# Fitting a helical minibinder to a DUF2493 domain

A surface that mixes oily and charged groups poses a double problem: a binder has to cover the nonpolar parts while offering partners to the polar groups it takes out of water. The site considered here, on a DUF2493 domain-containing protein from Alphaproteobacteria, was of this kind, with phenylalanines, prolines and valines lying among arginine, lysine and acidic side chains.

Target sequence: MTDNQTGSAGVTVGNGCVAFRLLVCGGRAYSDERAMAWELSRWAMRHDGLEIITGYDPDNVRFQGADQLAHEWALAHGIPAFPFPAPWRLKGNYAGPFRNQRMLDFGKPHGVVAFPGGRGTADMCTRAEKAGIKPIRIPTPPEAV

Starting binder, 79 residues: MPKSDRTYYEIHLDFFLHFARKLLRKLKELGASEEDKRKAAELAELTARYLERLARGEKIDSTEVEDKYQKVYKELFGQ

This is the structural model for those sequences.
């Protein structure tokens, strides 16, 4: 993820050119709607052109944790949300990591926020760091432990 | 999970079309060159054609749209 640092010489590529795209990830059991709403509202206040990128699968009826909470928050607030569902039929057990990389390669996010999660969230954060985007990690509440 | 078998490609085409249209709109606002505006417009047109093929029931591979997206992005943002 070196292009943001070098792309500022011509067309503005940050907040003003097309959109500020925020990748949101977190655990499949993450259910704290208030924490999600507070965090994402802070991003919306900072960026007039906020758009959300998640791993949400709109065709999956099971609760999807942080991905679903972020996607639903965006819809409720009129903020564009773009799901990147994992292609389980095509990739099987590797679909999650494959999808995480595609979120970076095609979503081109300007920021990453990671809510508490497991190995899938850790994989997303590692990939974001390799792409030059340091994830902002939301801590687990102390009383939840 | 049986509610729908939305194709992987359909969801991604929606994102690419949204991006291309928003990019073209922003380039017009910024007074960008005709060549740069054409690049965004061509991506939008290509993506829309793939969506139309899906609507007609054709099986498609999004690779051409993905390659065009990356090329346009690199040309406009990767300098």
């Amino acid at each position: 993820m070196t292009d943001n640092q070098t792309g500022s010489a011509g067309v503005t590529v940050g907040n003003g050119c097309v959109a500020f795209r925020l990748l949101v990830c977190g655990g499949r059991a993450y259910s704290d709607e208030r924490a999600m709403a507070w965090e994402l509202s802070r991003w919306a206040m900072r960026h007039d052109g906020l758009e959300i990128i998640t791993g949400y699968d709109p065709d999956n009826v099971r609760f999807q944790g942080a991905d679903q909470l972020a996607h639903e928050w965006a819809l409720a607030h009129g903020i564009p949300a773009f799901p990147f569902p994992a292609p389980w039929r095509l990739k099987g057990n590797y679909a999650g990591p494959f999808r995480n990389q595609r979120m970076l390669d095609f979503g081109k996010p300007h920021g990453v926020v990671a809510f508490p999660g497991g190995r899938g969230t850790a994989d997303m954060c590692t990939r974001a760091e390799k792409a030059g985007i340091k994830p902002i990690r939301i801590p687990t509440p102390p009383e939840a432990v | 999970m049986p509610k729908s078998d939305r194709t992987y490609y359909e969801i991604h085409l929606d994102f690419f079309l949204h991006f291309a249209r928003k990019l073209l709109r922003k380039l017009k606002e910024l007074g960008a060159s005709e060549e740069d505006k054409r690049k965004a417009a061509e991506l939008a047109e290509l993506t829309a054609r793939y969506l139309e093929r899906l609507a007609r029931g054709e099986k498609i591979d999004s690779t051409e749209v993905e390659d065009k997206y990356q090329k346009v992005y690199k040309e406009l943002f990767g300098q």

All structures and all gains or losses in binding were computed, and none was checked by experiment. Each design made an edit to the template, meaning the best binder up to that point. At the start, the binder met the target with its first and third helices.

## Along the first helix

Lys26Thr left predicted binding about where it was. The binder's lysine had rested against Cys17 in a target loop, whereas the shorter threonine met the neighboring Val18. The pose shifted, and binder Phe15 picked up a contact with target Arg21. One loop contact had apparently been traded for another of similar worth, and the template kept its lysine.

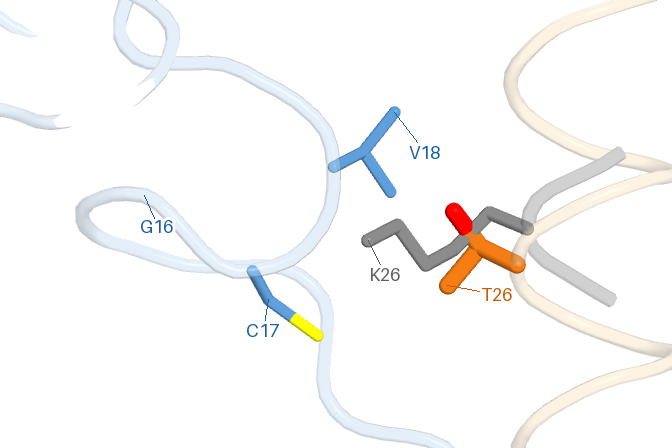
Lys26Thr beside target Gly16, Cys17 and Val18, with the old side chain in gray, the new one in orange and target residues in blue. In every panel, a dashed line is a polar contact in that particular model; a bond that most other predictions lack is treated as absent in the text.

Tyr8Phe was strongly disfavored by the calculation. In the template, this tyrosine lay against target Pro87 and hydrogen-bonded to target Arg102. Phenylalanine retains the ring but lacks the hydroxyl, and with it the binder could no longer be placed reliably. The hydroxyl's bond to the arginine was therefore a likely anchor.

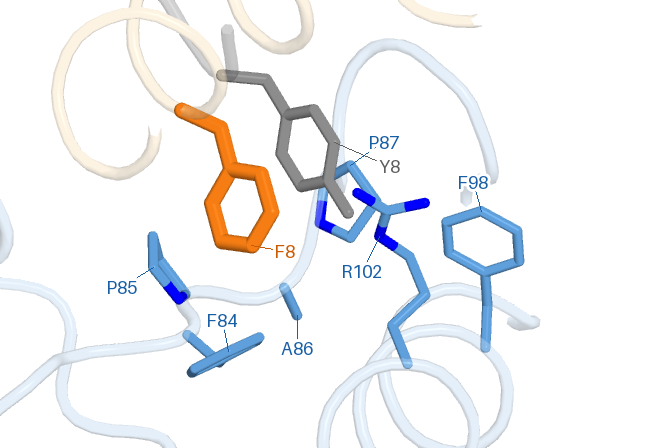
Tyr8Phe overlaid on the template's pose, near target Phe84, Pro87, Phe98 and Arg102.

Lys22Leu brought a large predicted loss. The binder's lysine had done two jobs, leaning on target Val18 and forming a salt bridge with target Glu51. No trustworthy pose emerged for the variant. Leucine could plausibly suit the valine, but it would leave the glutamate without its positive partner.

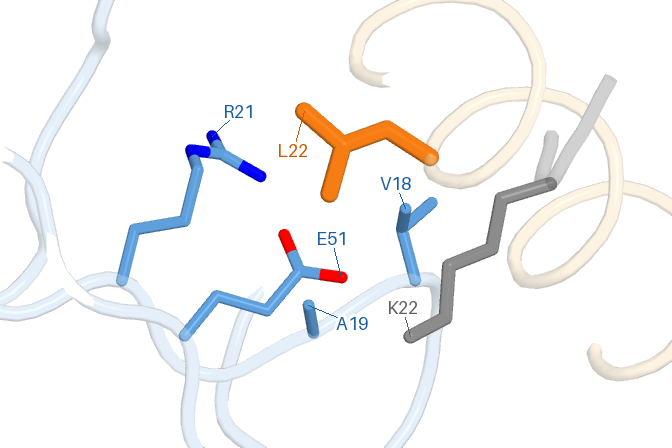
Lys22Leu overlaid on the template's pose, with target Val18, Ala19, Arg21 and Glu51.

For Lys26Met, the calculation gave a clear loss. Methionine only grazed target Gly16 and Cys17, where lysine had sat against the cysteine, and farther away binder Tyr8 lost its hydrogen bond to Arg102. Since threonine had been tolerated, the missing charge alone was an unlikely cause. Looser contact and the broken bond may have mattered more.

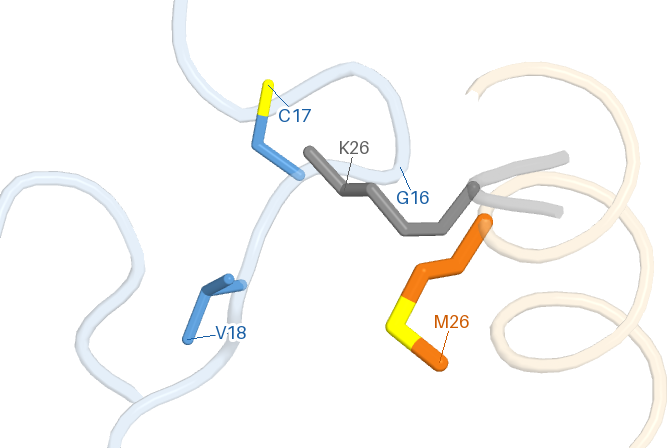
Lys26Met beside target Gly16, Cys17 and Val18.

## The central arginine and the nearby prolines

Glu66Asp produced a steep predicted loss. From the binder's third helix, Glu66 had formed a salt bridge with target Arg102 while lying against Phe106 on the same target helix. Aspartate carries the same charge on a side chain one methylene shorter, yet the modelled complex became uncertain. Reach seemed to matter, whether for the bridge, the contact with the ring or both.

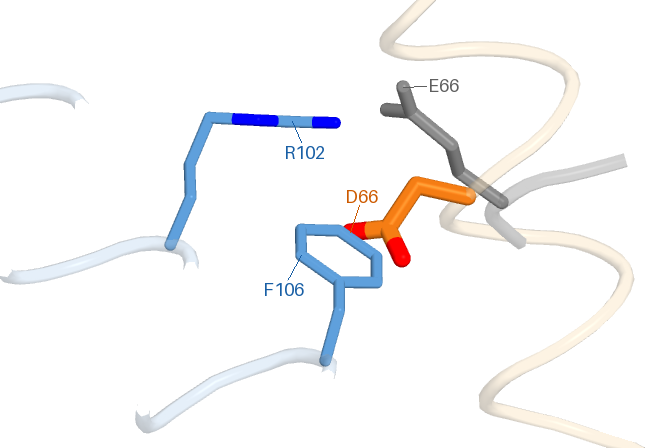
Glu66Asp overlaid on the template's pose, facing target Arg102 and Phe106.

Ile11Ala was clearly favored by the calculation. Isoleucine, on the binder's first helix, had touched target Pro58, Pro83 and Pro85, and alanine kept only the latter two. However, the pose shifted and new contacts appeared: binder Pro2 met Arg89, His12 hydrogen-bonded to Arg102, and Phe15 reached Arg21. Prolines make a rigid surface, so removing a bulky branched side chain may have let the helix settle more comfortably. This design became the template.

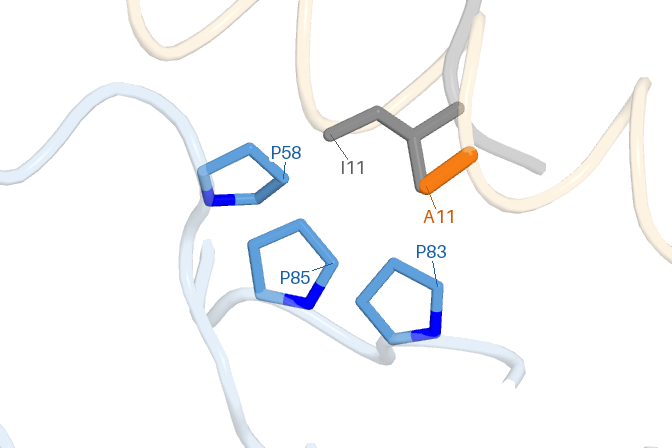
Ile11Ala against target Pro58, Pro83 and Pro85.

With Tyr8Asn, predicted binding fell sharply. In the new template, the tyrosine lay against both Pro87 and Arg102 of the target and still hydrogen-bonded to the arginine. Asparagine made no lasting contact, the binder moved, and its Pro2 and Phe15 came away from Arg89 and Phe106, respectively. A small polar group apparently could not span the distance that tyrosine covered.

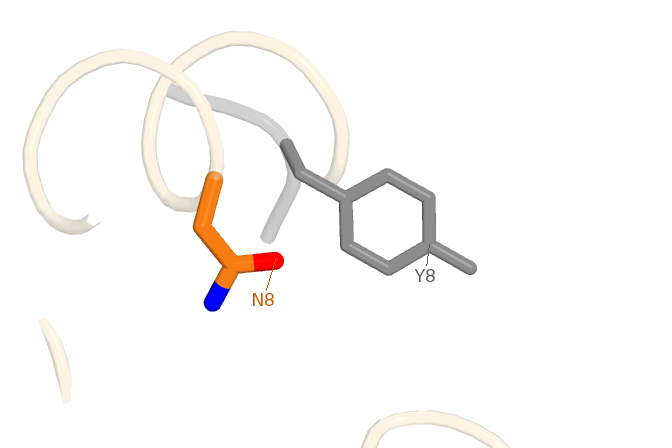
Tyr8Asn with the earlier binder overlaid on the new pose, where no target residue is near enough to be drawn.

## Around the target's Phe106

The calculation heavily disfavored Tyr69Gln. This tyrosine on the binder's third helix had hydrogen-bonded to the backbone of target Phe106 and nestled against Phe106 and Lys108. Glutamine can also form hydrogen bonds, but it is shorter and has no broad ring face. The variant lacked a dependable pose, suggesting that the tyrosine's shape mattered along with its polarity.

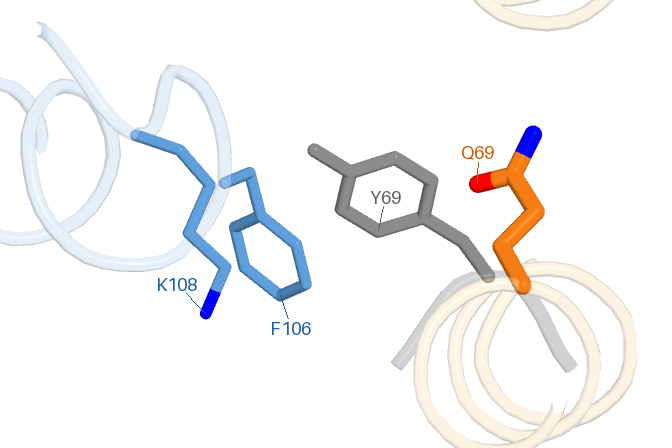
Tyr69Gln overlaid on the template's pose, beside target Phe106 and Lys108.

Glu66Gln led to a large predicted loss. It preserved the length of the binder's glutamate but removed the charge needed for the salt bridge with target Arg102, and the binder's placement became unreliable. Taken with the aspartate result, this implied that position 66 needed both negative charge and sufficient length.

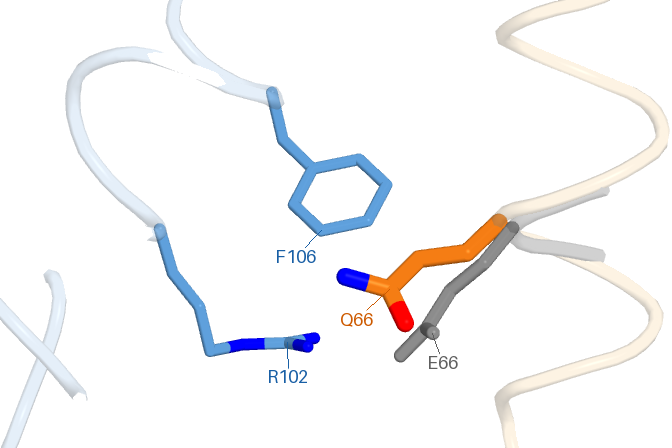
Glu66Gln overlaid on the template's pose, with target Arg102 and Phe106.

Phe19Leu was disfavored by a clear margin. The phenylalanine, on the binder's first helix, had no consistent contact with the target, and leucine merely brushed Arg21 and Phe106. These contacts did not explain the predicted loss. The ring may have supported neighboring binder side chains, though that remained a guess.

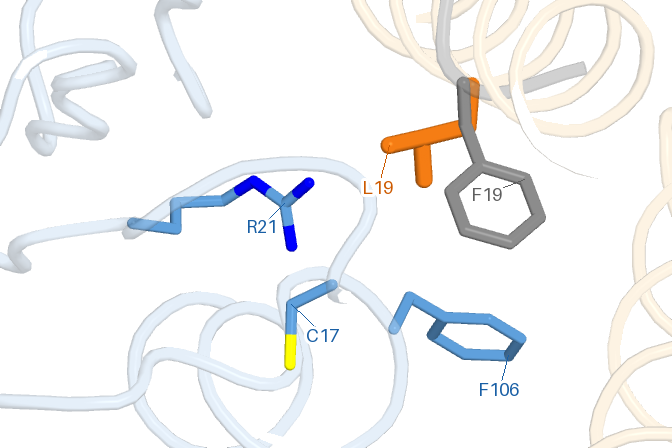
Phe19Leu near target Cys17, Arg21 and Phe106.

## The start of the first helix

Ser4Glu gave a clear predicted gain. The binder's serine had made only glancing contact with target Asp59 and Arg89, while the longer glutamate lay against Arg89. A negative side chain should suit that positive neighbor, although no salt bridge between them was seen. Elsewhere, binder Phe77 gained contact with Val18, while Leu23 lost its contact with that valine and Phe15 left Phe106. The edit joined Ile11Ala in the template.

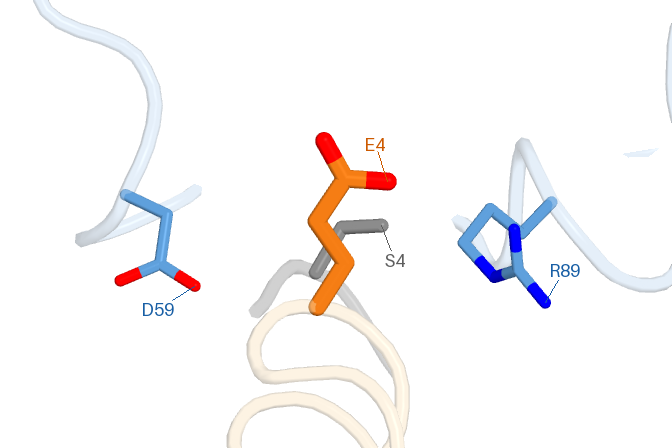
Ser4Glu beside target Asp59 and Arg89.

## Polar contacts along the target helix

Gln70Leu was strongly disfavored in the prediction. From the binder's third helix, glutamine had hydrogen-bonded to the backbone of target Asp105 and to Lys108, while also touching Phe106. Leucine can make neither bond, and the calculation could not place the variant with any certainty. A greasier side chain near the phenylalanine seemed a poor exchange for the amide.

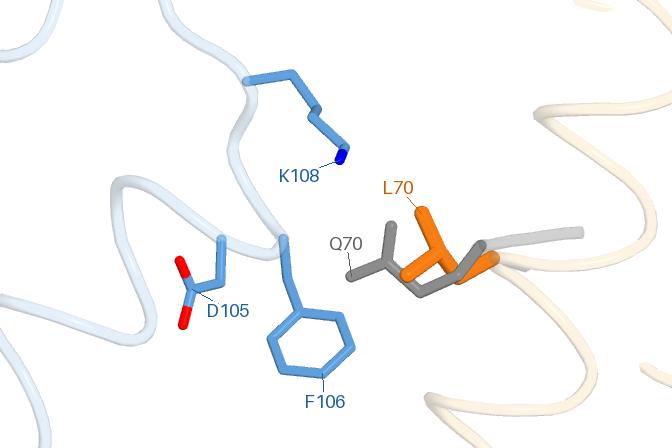
Gln70Leu overlaid on the template's pose, with target Asp105, Phe106 and Lys108.

A large predicted loss followed Tyr8Gln. Glutamine reaches farther than asparagine and could in principle hydrogen-bond to target Arg102, but it offers no ring to Pro87, and no convincing pose was found. Neither a ring alone nor a polar group alone had replaced the binder's Tyr8, which suggested that the site used both together.

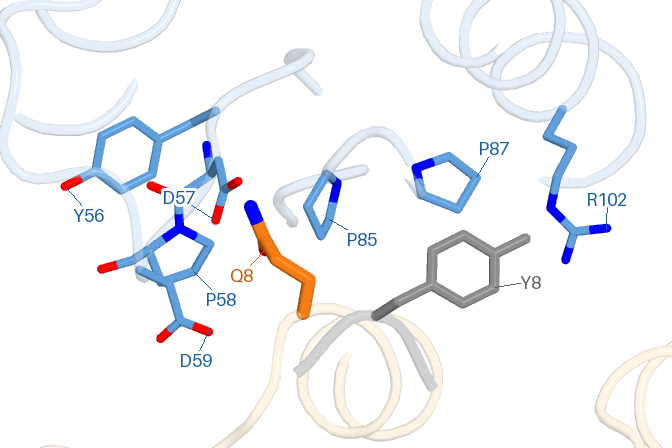
Tyr8Gln overlaid on the template's pose, among target residues including Pro58, Pro85, Pro87 and Arg102.

## The binder's second helix

Asp36Glu came out as a large predicted loss. The binder's aspartate had just skimmed target Gly7, and glutamate similarly skimmed Ala9 and Gly10. Elsewhere, binder Asp5 lost a salt bridge with Arg89, Phe77 moved from Val18 to Cys17, and Phe15 regained Phe106. The lost bridge may have contributed, but the faint local contacts did not account for so large an effect.

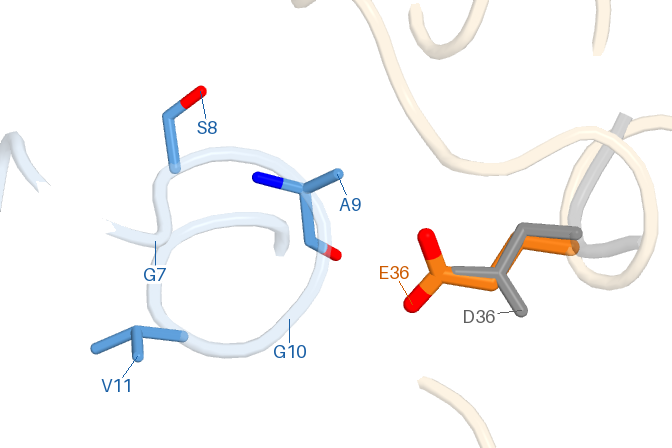
Asp36Glu near the target segment from Gly7 to Val11.

## Between Phe84 and Arg102

His12Glu was also disfavored, and by a wide margin. On the binder's first helix, histidine had lain against target Phe84 and Arg102 and hydrogen-bonded to the arginine. Glutamate might seem a natural partner for arginine, yet the variant had no well-defined pose. It probably covered the phenylalanine less well than a flat ring, and it may have competed with binder Glu66, which already paired with Arg102.

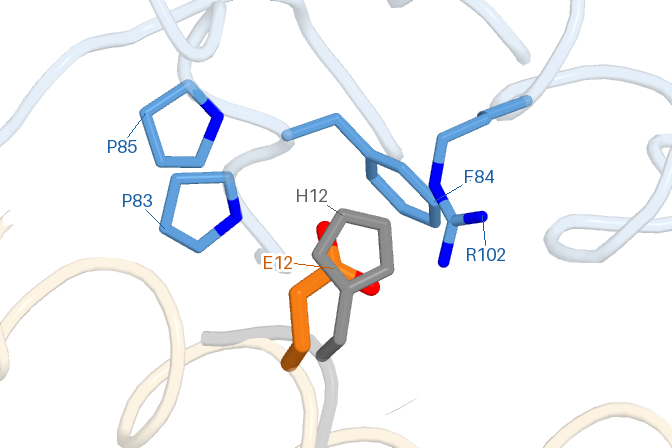
His12Glu overlaid on the template's pose, with target Pro83, Phe84, Pro85 and Arg102.

## The binder's C-terminus

Gln79Glu made no appreciable difference to predicted binding. Neither side chain held a contact with the target from this terminal loop position, so the added charge presumably stayed in water. Binder Lys26 gained a contact with target Val18, but the template was left unchanged.

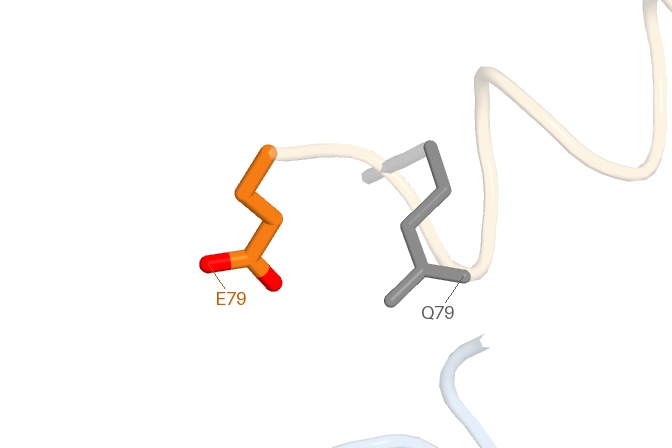
Gln79Glu with the earlier binder overlaid on the new pose and no target residue close enough to show.

## The resulting interface

The best design overall was Ser4Glu+Ile11Ala. Its predicted binding was far better than that of the starting binder, and its interface was modelled with confidence.

Final binder: MPKEDRTYYEAHLDFFLHFARKLLRKLKELGASEEDKRKAAELAELTARYLERLARGEKIDSTEVEDKYQKVYKELFGQ

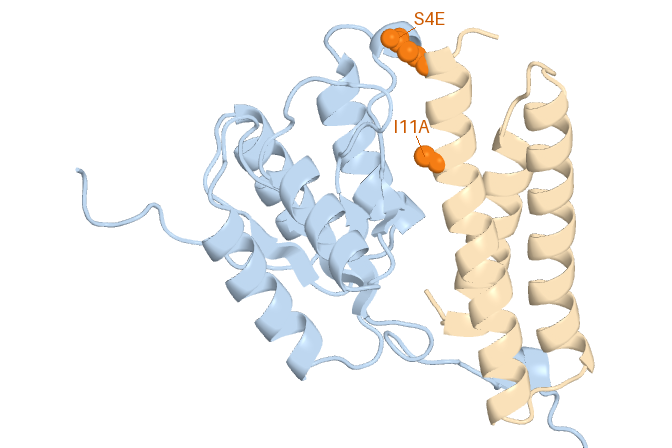
The whole final complex, with the target in pale blue, the binder in pale orange and the side chains of Glu4 and Ala11 as orange spheres.

## What the target asks of a binder

The predictions favored a binder that surrounded target Arg102 with distinct partners: a ring bearing a hydroxyl at position 8, histidine at 12 and a full-length glutamate at 66. Where that target helix ended, they favored Tyr69 and Gln70, which combined contact with Phe106 and hydrogen bonds to the backbone. Toward the other side, they favored a long, positive side chain at 22 to pair with target Glu51. Binder Phe15, Phe16, His18, Tyr73 and Phe77 also lined the modelled interface, but their importance was not tested.

The predicted gains came from a small side chain at 11, facing the target's prolines, and a glutamate at 4, beside Arg89. Threonine at 26 and glutamate at 79 were tolerated without benefit.

The calculation argued against replacing polar anchors with purely nonpolar groups, swapping the rings at 8, 12 and 69 for flexible polar side chains, and shortening or neutralizing Glu66. It also disfavored methionine at 26, leucine at 19 and glutamate at 36, so even positions with little direct contact could not be assumed free to change.